# Nanobody variants against a cyanobacterial polymerase nucleotidyl transferase domain-containing protein

Target sequence: MLRWPEPHQVLRQVETWAAEQAARVPSLERVAVFGSYGRGQAGVGSDLDLLLIDAHASGSQQERLLLWPLERLPLSCDALVLTPAEHSALLAEGSRFAGELRRDVRWVWPRRS

Starting nanobody (VHH), numbered sequentially along the chain: DVQLVESGGGLVQPGGSLRLSCAASGFTDTLKGMGWFRQAPGKEREFIGAINLQTGIIYYAVSEKGRFTISRDNSKNTLYLQMNSLRPEDTAVYYCAANLTKYMFHRARHYDYWGQGTLVTVSS

Co-folded model of the target and the binder:
């Protein structure tokens, strides 16, 4: 019977998905969740917010997202694909979004060895 | 600092049209995006649409059915919302918002500046 997945199952699926993508696209360096999943407060109806760090990312966010099969994940999601330099620049902003990323990011891939 | 002032709200008959304006003033050179939200009584703020101020690309809410159009006048630092075929369920306070980041325009919590809002009432 299908139902809304438990948050920890979603995080495992993101990790598995990320590992598969990294095998396919070696420039992928890190994958995180943020928002409610990053805060550990996700529940029924929560969106999945992803951050991908890809050393070779280029073009618009829309163009970047074409590379990543997000439809294979268990929930609809928003994704942001940044280079390492773009990520560093974002974290240095005085914006509310930068503040959220400094507080709420949870890195799910690669796994700590 | 940035100030946002909405105008153009009011009472309109079902099926009517209304154009909202949002004038931005102050340190507007730092802004990366501007958008429109609305809030009906007892509901959370709902994203309508936004513009990336650097590229001019406009984003609309997935639920938007093509009745609303966003445009801007760069010479006046003004964002517009043209609303057509208005229905009673469009009754809400409409907010202009602006942000300092070029990412994630659809989320209210990521906007750095907000106007006071302008009331739109659609009533038969």
């Amino acid at each position: 019977m299908l139902r809304w997945p438990e948050p920890h199952q979603v995080l495992r699926q993101v990790e598995t998905w990320a590992a598969e993508q990294a095998a396919r696209v070696p420039s992928l360096e890190r994958v995180a969740v943020f928002g409610s999943y990053g805060r550990g407060q996700a529940g029924v109806g929560s969106d999945l917010d992803l951050l991908l760090i890809d050393a070779h990312a280029s073009g618009s966010q829309q163009e970047r997202l074409l590379l990543w099969p997000l439809e294979r994940l268990p929930l609809s999601c928003d994704a942001l694909v940044l280079t390492p330099a773009e990520h560093s620049a974002l974290l240095a902003e005085g914006s509310r979004f930068a503040g959220e990323l400094r507080r709420d990011v949870r890195w799910v891939w690669p796994r700590r060895s | 600092d940035v100030q946002l002032v909405e105008s153009g709200g009011g009472l309109v008959q079902p099926g009517g049209s209304l154009r909202l304006s949002c004038a931005a003033s102050g340190f507007t050179d730092t802004l990366k995006g501007m958008g429109w939200f609305r809030q009906a009584p007892g509901k959370e703020r709902e994203f309508i649409g936004a513009i990336n101020l650097q590229t001019g690309i406009i984003y609309y809410a997935v639920s938007e059915k093509g009745r609303f159009t966003i445009s801007r006048d760069n010479s006046k630092n003004t964002l517009y919302l043209q609303m057509n075929s208005l229905r009673p369920e469009d009754t809400a306070v409409y907010y202009c918002a602006a942000n300092l980041t070029k990412y994630m325009f659809h989320r209210a919590r990521h906007y750095d500046y907000w106007g006071q809002g302008t009331l739109v009432t659609v009533s038969s």

All structures and changes in binding described here come from computation, not from measurement.

## Trial 1: Tyr103Met

As a result of Tyr103Met, much of the predicted affinity toward the target is lost. In the starting binder, Tyr103 of CDR3 rests against a hydrophobic patch formed by the target's Leu80, Leu82, Leu90 and Phe97. With methionine there, the binder cannot be placed reliably. Methionine is also nonpolar, but a thin, flexible chain probably cannot cover this patch as a broad ring does. The starting design remains the parent sequence, on which the next mutation is made.

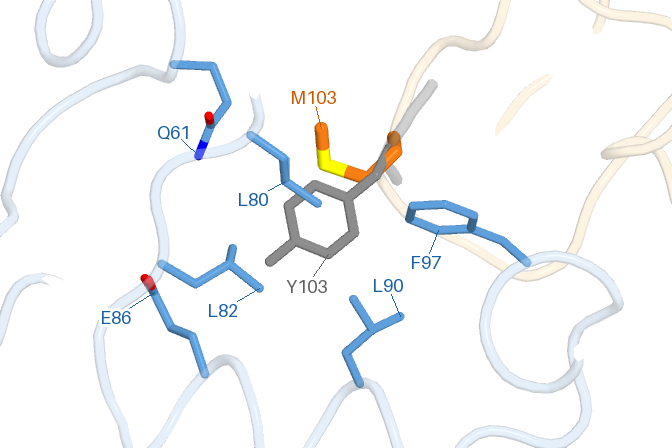
Tyr103Met laid onto the parent's pose, with the old side chain in gray, the new one in orange, and target residues including Leu80, Leu82, Leu90 and Phe97 in blue. These views use one predicted model apiece and draw its polar contacts as dashes; the discussion ignores those that don't recur across predictions.

## Trial 2: Asp29Ser

For the binder carrying Asp29Ser, the modelled association with the target is on par with that of the parent sequence. Neither aspartate nor serine at this CDR1 position keeps a contact with the target. Elsewhere, the salt bridge from binder Arg107 to target Asp47 drops out, at no evident cost. The mutation is not kept.

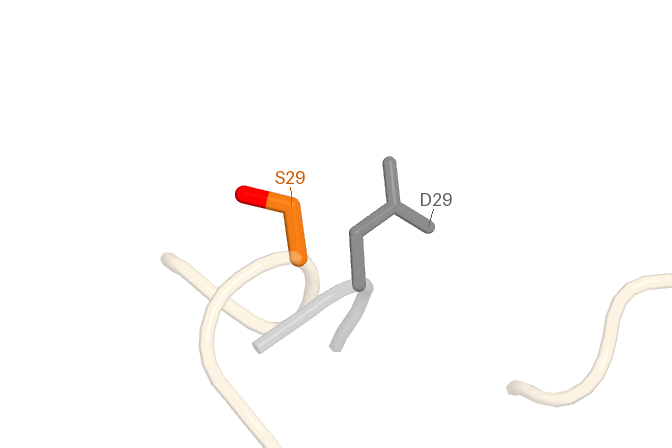
Asp29Ser, with no target residue near enough to be drawn.

## Trial 3: Asp112Gln

The Asp112Gln substitution sharply reduces predicted affinity for the target. Asp112, in CDR3, lies against target Arg96 and hydrogen-bonds to its backbone, whereas the glutamine variant has no well-defined binding mode. Glutamine is longer and uncharged, so it may both miss the backbone geometry and give up an attraction to the arginine. Asp112 stays.

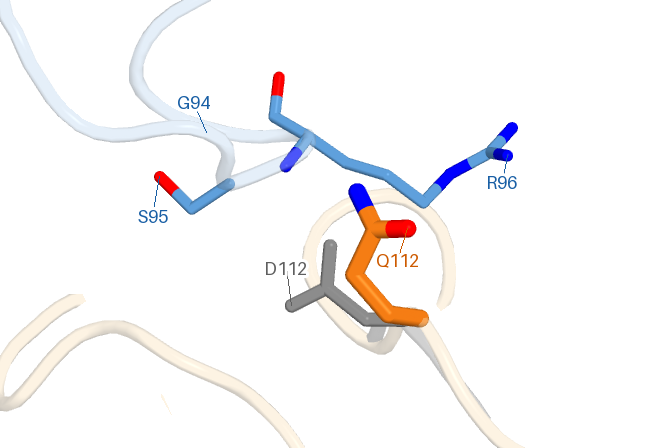
Asp112Gln overlaid on the parent's pose, beside target Gly94, Ser95 and Arg96.

## Trial 4: Asn99Ala

Checked in silico, Asn99Ala looks like an upgrade to the binder. This CDR3 position makes no lasting contact with the target before or after the change, but a salt bridge appears between binder Lys32, in CDR1, and target Glu93. The benefit is therefore likely to be indirect, perhaps because a smaller side chain lets the neighboring loops settle differently. Asn99Ala becomes part of the parent sequence.

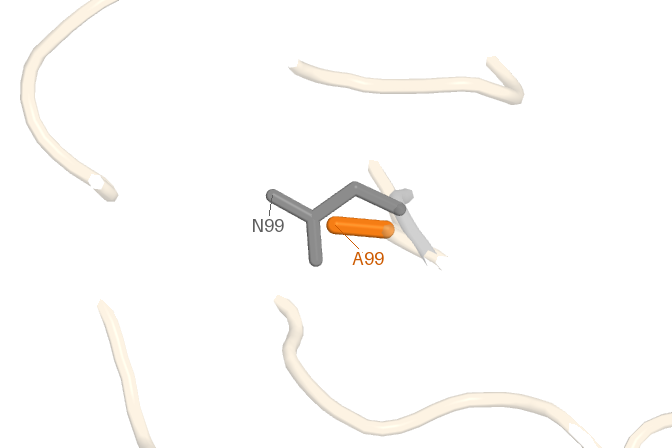
Asn99Ala, with no target residue within drawing range.

## Trial 5: His110Tyr

With His110Tyr, the predicted consequence is that binding improves. In the parent sequence, His110 of CDR3 touches target Phe97 and hydrogen-bonds to target Glu100. Tyrosine preserves these interactions and also packs against the target's Phe34 and Glu100, although binder Arg109 loses its salt bridge to target Asp49. The larger ring and its hydroxyl plausibly suit a spot where aromatic residues meet a carboxylate. His110Tyr is carried forward alongside Asn99Ala.

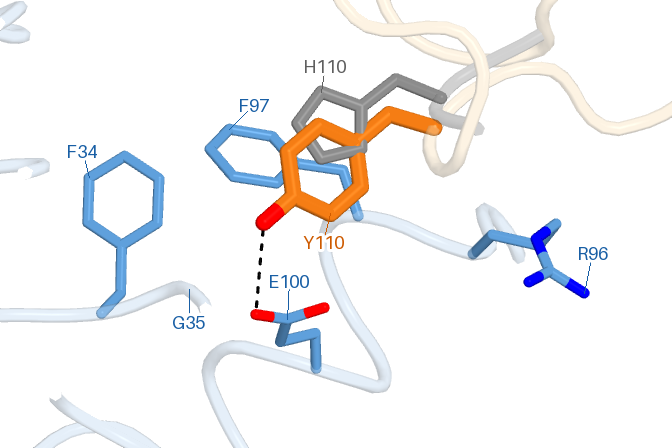
His110Tyr among target Phe34, Gly35, Arg96, Phe97 and Glu100.

## Trial 6: Asn52Glu

As a result of Asn52Glu, computed affinity toward the target is neither appreciably gained nor lost. Binder position 52 is in CDR2, and neither side chain engages the target in any steady way. The added negative charge presumably lies too far from a partner to matter. The parent sequence keeps Asn52.

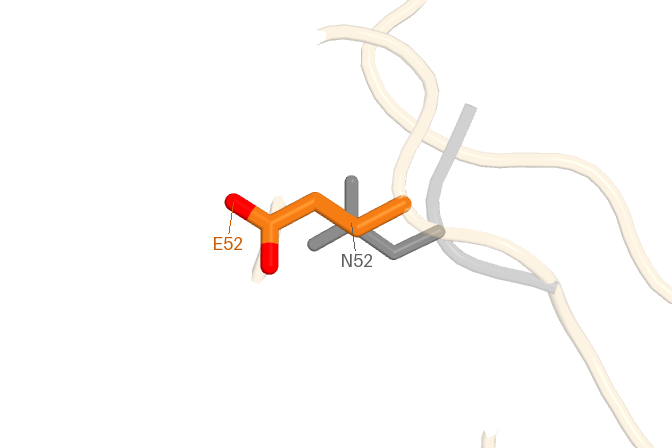
Asn52Glu, with no target residue close enough to appear.

## Trial 7: Arg107Ile

For the binder carrying Arg107Ile, the predicted association with the target is strongly disfavored relative to the parent sequence. Arg107, in CDR3, forms salt bridges with an acidic cluster on the target: Asp47, Asp49 and Asp78. Isoleucine holds no stable contact, the binder shifts, and the hydrogen bond from binder Tyr110 to target Glu100 is lost too. A short, nonpolar side chain offers nothing to offset the clustered negative charge, which likely explains the result. Arg107 is retained.

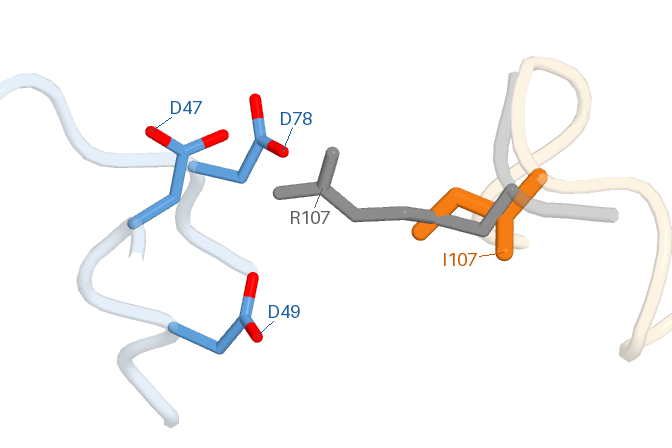
Arg107Ile with target Asp47, Asp49 and Asp78.

## Trial 8: Arg107Tyr

The Arg107Tyr substitution greatly reduces modelled affinity for the target. Where arginine pairs with the target's aspartates, tyrosine leaves the binder without a dependable placement. Tyrosine is large and can donate a hydrogen bond, but it is neutral. Taken with the isoleucine result, this suggests that bulk and polarity cannot stand in for a far-reaching positive charge. The parent sequence is unchanged.

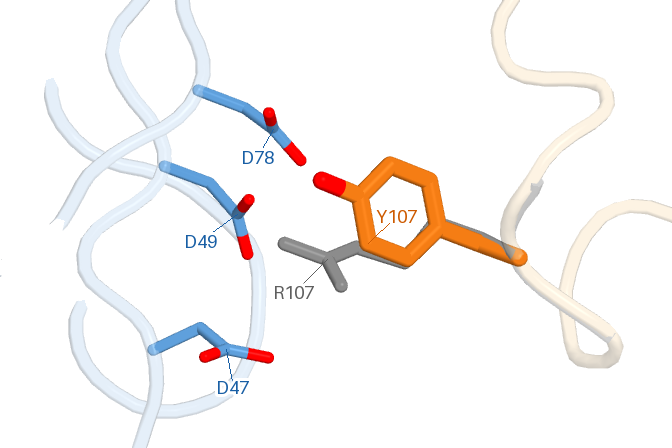
Arg107Tyr set onto the parent's pose, next to target Asp47, Asp49 and Asp78.

## Trial 9: Tyr110Asn

Checked in silico, Tyr110Asn looks like a wash. Asparagine still touches target Phe97 but gives up tyrosine's contacts with target Phe34 and Glu100. Its neighbors rearrange: binder Met104 gains packing against target Asp78 and Leu80, while binder Arg107 meets target Phe34 and loses its salt bridges to Asp49 and Asp78. The new packing may compensate, though the contacts alone do not explain why these losses cost so little. Tyr110 stays.

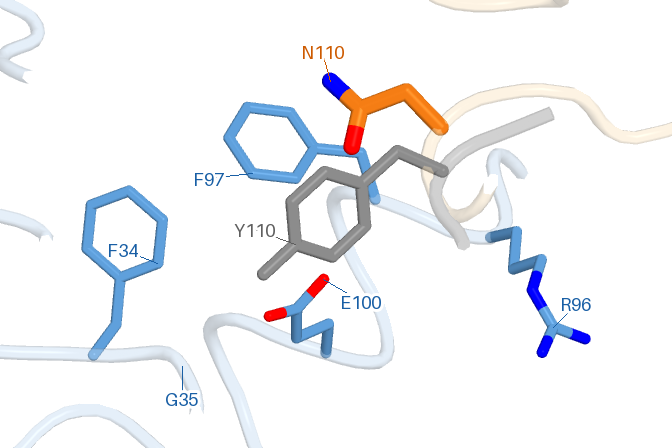
Tyr110Asn with target Phe34, Gly35, Arg96, Phe97 and Glu100.

## Trial 10: Thr101Arg

In the case of Thr101Arg, predicted binding worsens severely. Thr101, in CDR3, hydrogen-bonds to target Glu93 and sits against target Phe97, and no convincing complex emerges once it is replaced by arginine. An arginine could in principle pair with Glu93, but it is probably too long for the space that threonine occupies. The mutation is dropped.

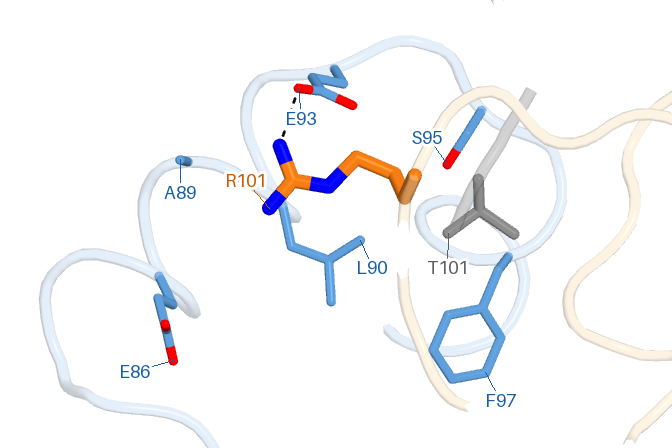
Thr101Arg with target Glu86, Ala89, Leu90, Glu93, Ser95 and Phe97.

## Trial 11: Thr101Leu

As a result of Thr101Leu, a great deal of affinity toward the target is expected to be lost. The binder's position again becomes uncertain, so no new contacts can be assigned. Leucine might suit target Phe97, but it is bulkier than threonine and has no hydroxyl to offer target Glu93, and either difference could be responsible. The parent sequence keeps Thr101.

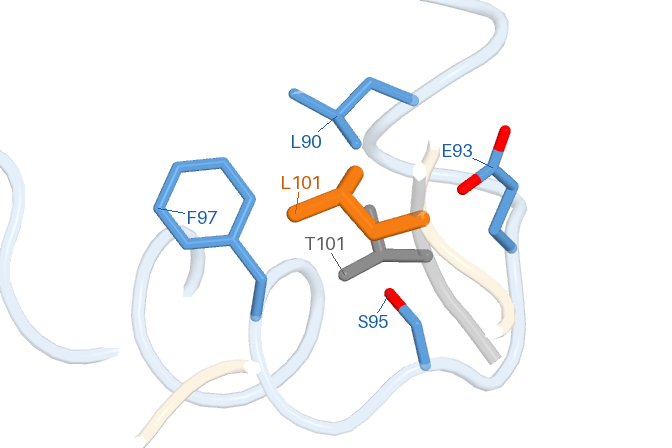
Thr101Leu beside target Leu90, Glu93, Ser95 and Phe97.

## Trial 12: Asp112Gly

For the binder carrying Asp112Gly, the computed association with the target is heavily disfavored relative to the parent sequence. Asp112 at this stage lies against target Ser95 and Arg96 and still bonds to the Arg96 backbone. Glycine only grazes Arg96, and it may loosen the loop as well. Since glutamine also fares badly, the site appears to call for a short, negatively charged hydrogen-bond acceptor. Asp112 is retained.

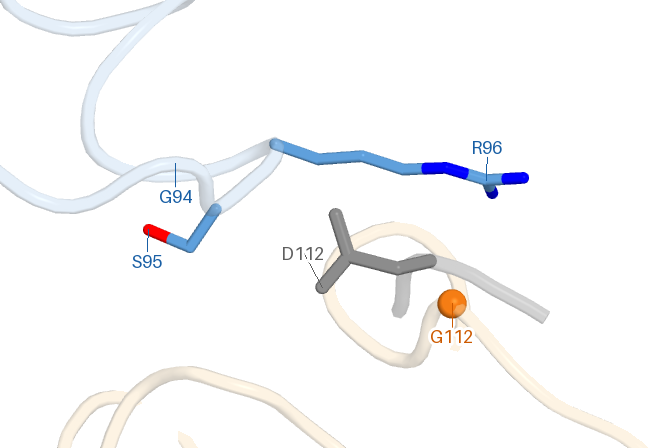
Asp112Gly with target Gly94, Ser95 and Arg96.

## Trial 13: Tyr110Glu

The Tyr110Glu substitution reduces predicted affinity for the target by a wide margin. Tyrosine's contacts with target Phe34, Phe97 and Glu100 disappear, and the binder adopts a different pose, in which its Glu110 lies against target Ser60 and Gln61 and hydrogen-bonds to the Gln61 backbone. A carboxylate is probably unwelcome at the original site, next to nonpolar rings and the like charge of Glu100. The mutation is not taken forward.

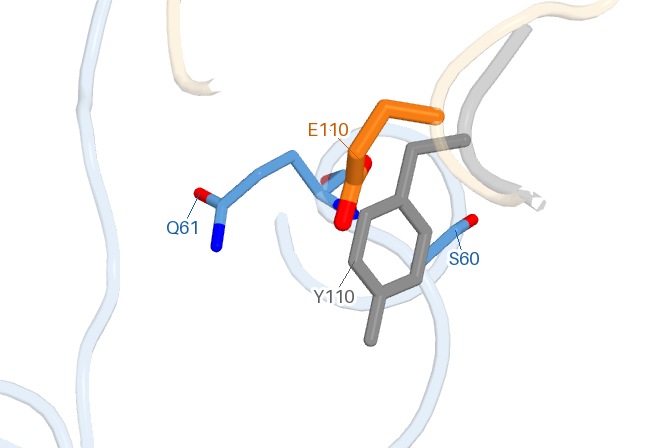
Tyr110Glu with the parent binder laid onto the variant's pose, near target Ser60 and Gln61.

## Trial 14: Tyr110Ala

Checked in silico, Tyr110Ala looks like a downgrade to the binder. Alanine makes only glancing contact with target Phe97 and reaches neither Phe34 nor Glu100. The penalty is milder than with glutamate, as might follow from leaving a gap without adding a repulsive charge. Because asparagine is tolerated, an aromatic ring does not seem essential, but a methyl group appears too small. Tyr110 remains in place.

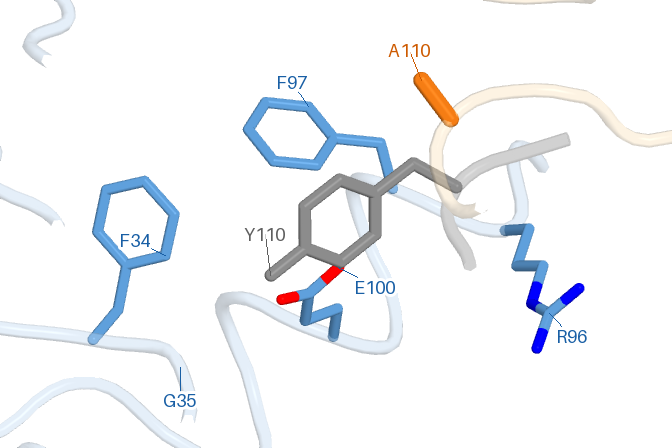
Tyr110Ala among target Phe34, Gly35, Arg96, Phe97 and Glu100.

## Trial 15: Asp29Phe

With Asp29Phe, the prediction is that binding holds at about the same level. Like aspartate and serine, phenylalanine at this CDR1 position finds no consistent partner on the target. Similar outcomes for acidic, small polar and large aromatic side chains suggest that the position contributes little to the interface. The parent sequence keeps Asp29.

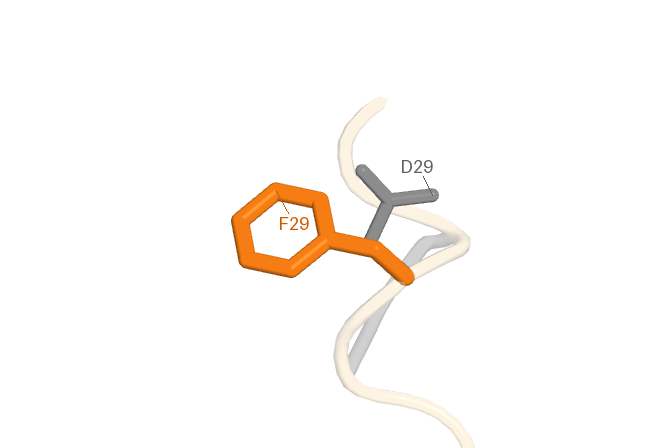
Asp29Phe, with no target residue near enough to be shown.

## Trial 16: Thr101Gln

As a result of Thr101Gln, predicted affinity toward the target falls. Glutamine maintains contact with target Phe97 and adds target Ser95, but the hydrogen bond to target Glu93 is gone. The loss is smaller than with arginine or leucine, perhaps because a neutral, polar side chain is easier to accommodate. All these replacements are larger than threonine, pointing to a preference for a compact residue with a well-placed hydroxyl. Thr101 stays.

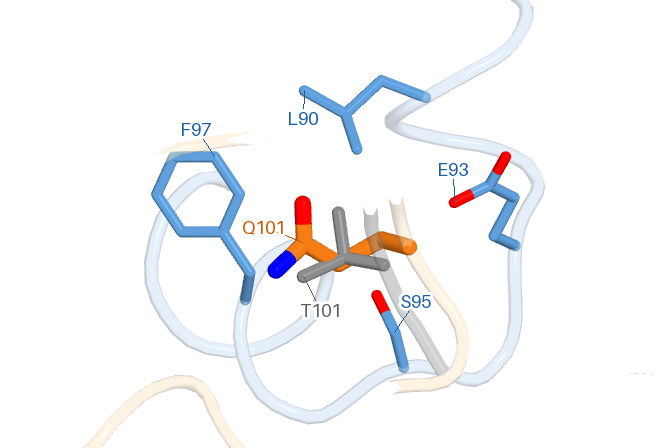
Thr101Gln with target Leu90, Glu93, Ser95 and Phe97.

## Asn99Ala + His110Tyr

The best design overall carries Asn99Ala + His110Tyr. It is predicted to bind far better than the starting nanobody, and its interface is modelled with confidence.

Final sequence: DVQLVESGGGLVQPGGSLRLSCAASGFTDTLKGMGWFRQAPGKEREFIGAINLQTGIIYYAVSEKGRFTISRDNSKNTLYLQMNSLRPEDTAVYYCAAALTKYMFHRARYYDYWGQGTLVTVSS

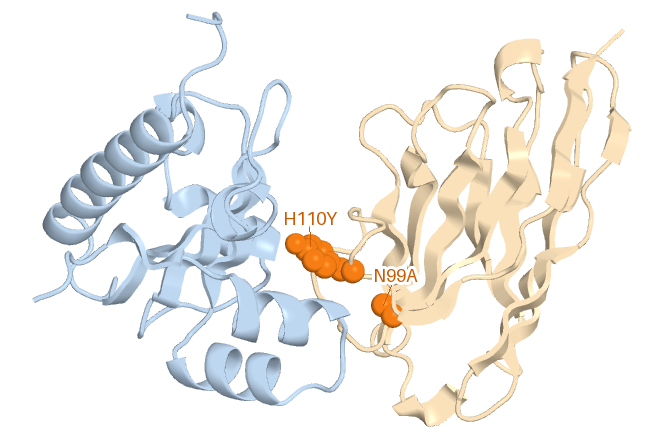
The whole complex, with the target in pale blue, the binder in pale orange and the side chains changed by Asn99Ala + His110Tyr as orange spheres.

## What the target wants from a binder

The predictions favor an interface carried by CDR3. They prefer the broad ring of Tyr103 on the target's Leu80, Leu82, Leu90 and Phe97, and the positive charge of Arg107 at its Asp47, Asp49 and Asp78. Short polar residues suit the target's Glu93 to Phe97 stretch, with binder Thr101 bonding to Glu93 and binder Asp112 to the Arg96 backbone. At binder position 110, tyrosine improves on histidine and spans target Phe34, Phe97 and Glu100, although asparagine does about as well.

Alanine is favored over asparagine at binder position 99, apparently through an indirect effect, while the changes tried at 29 and 52 make little difference. The binder's Lys32, Leu100, Met104, His106 and Arg109 also contact the target, but no trial tests their preferences.

On the binder, the predictions argue against methionine at 103, uncharged replacements at 107, larger side chains at 101, removing the carboxylate at 112, and an acidic or very small residue at 110.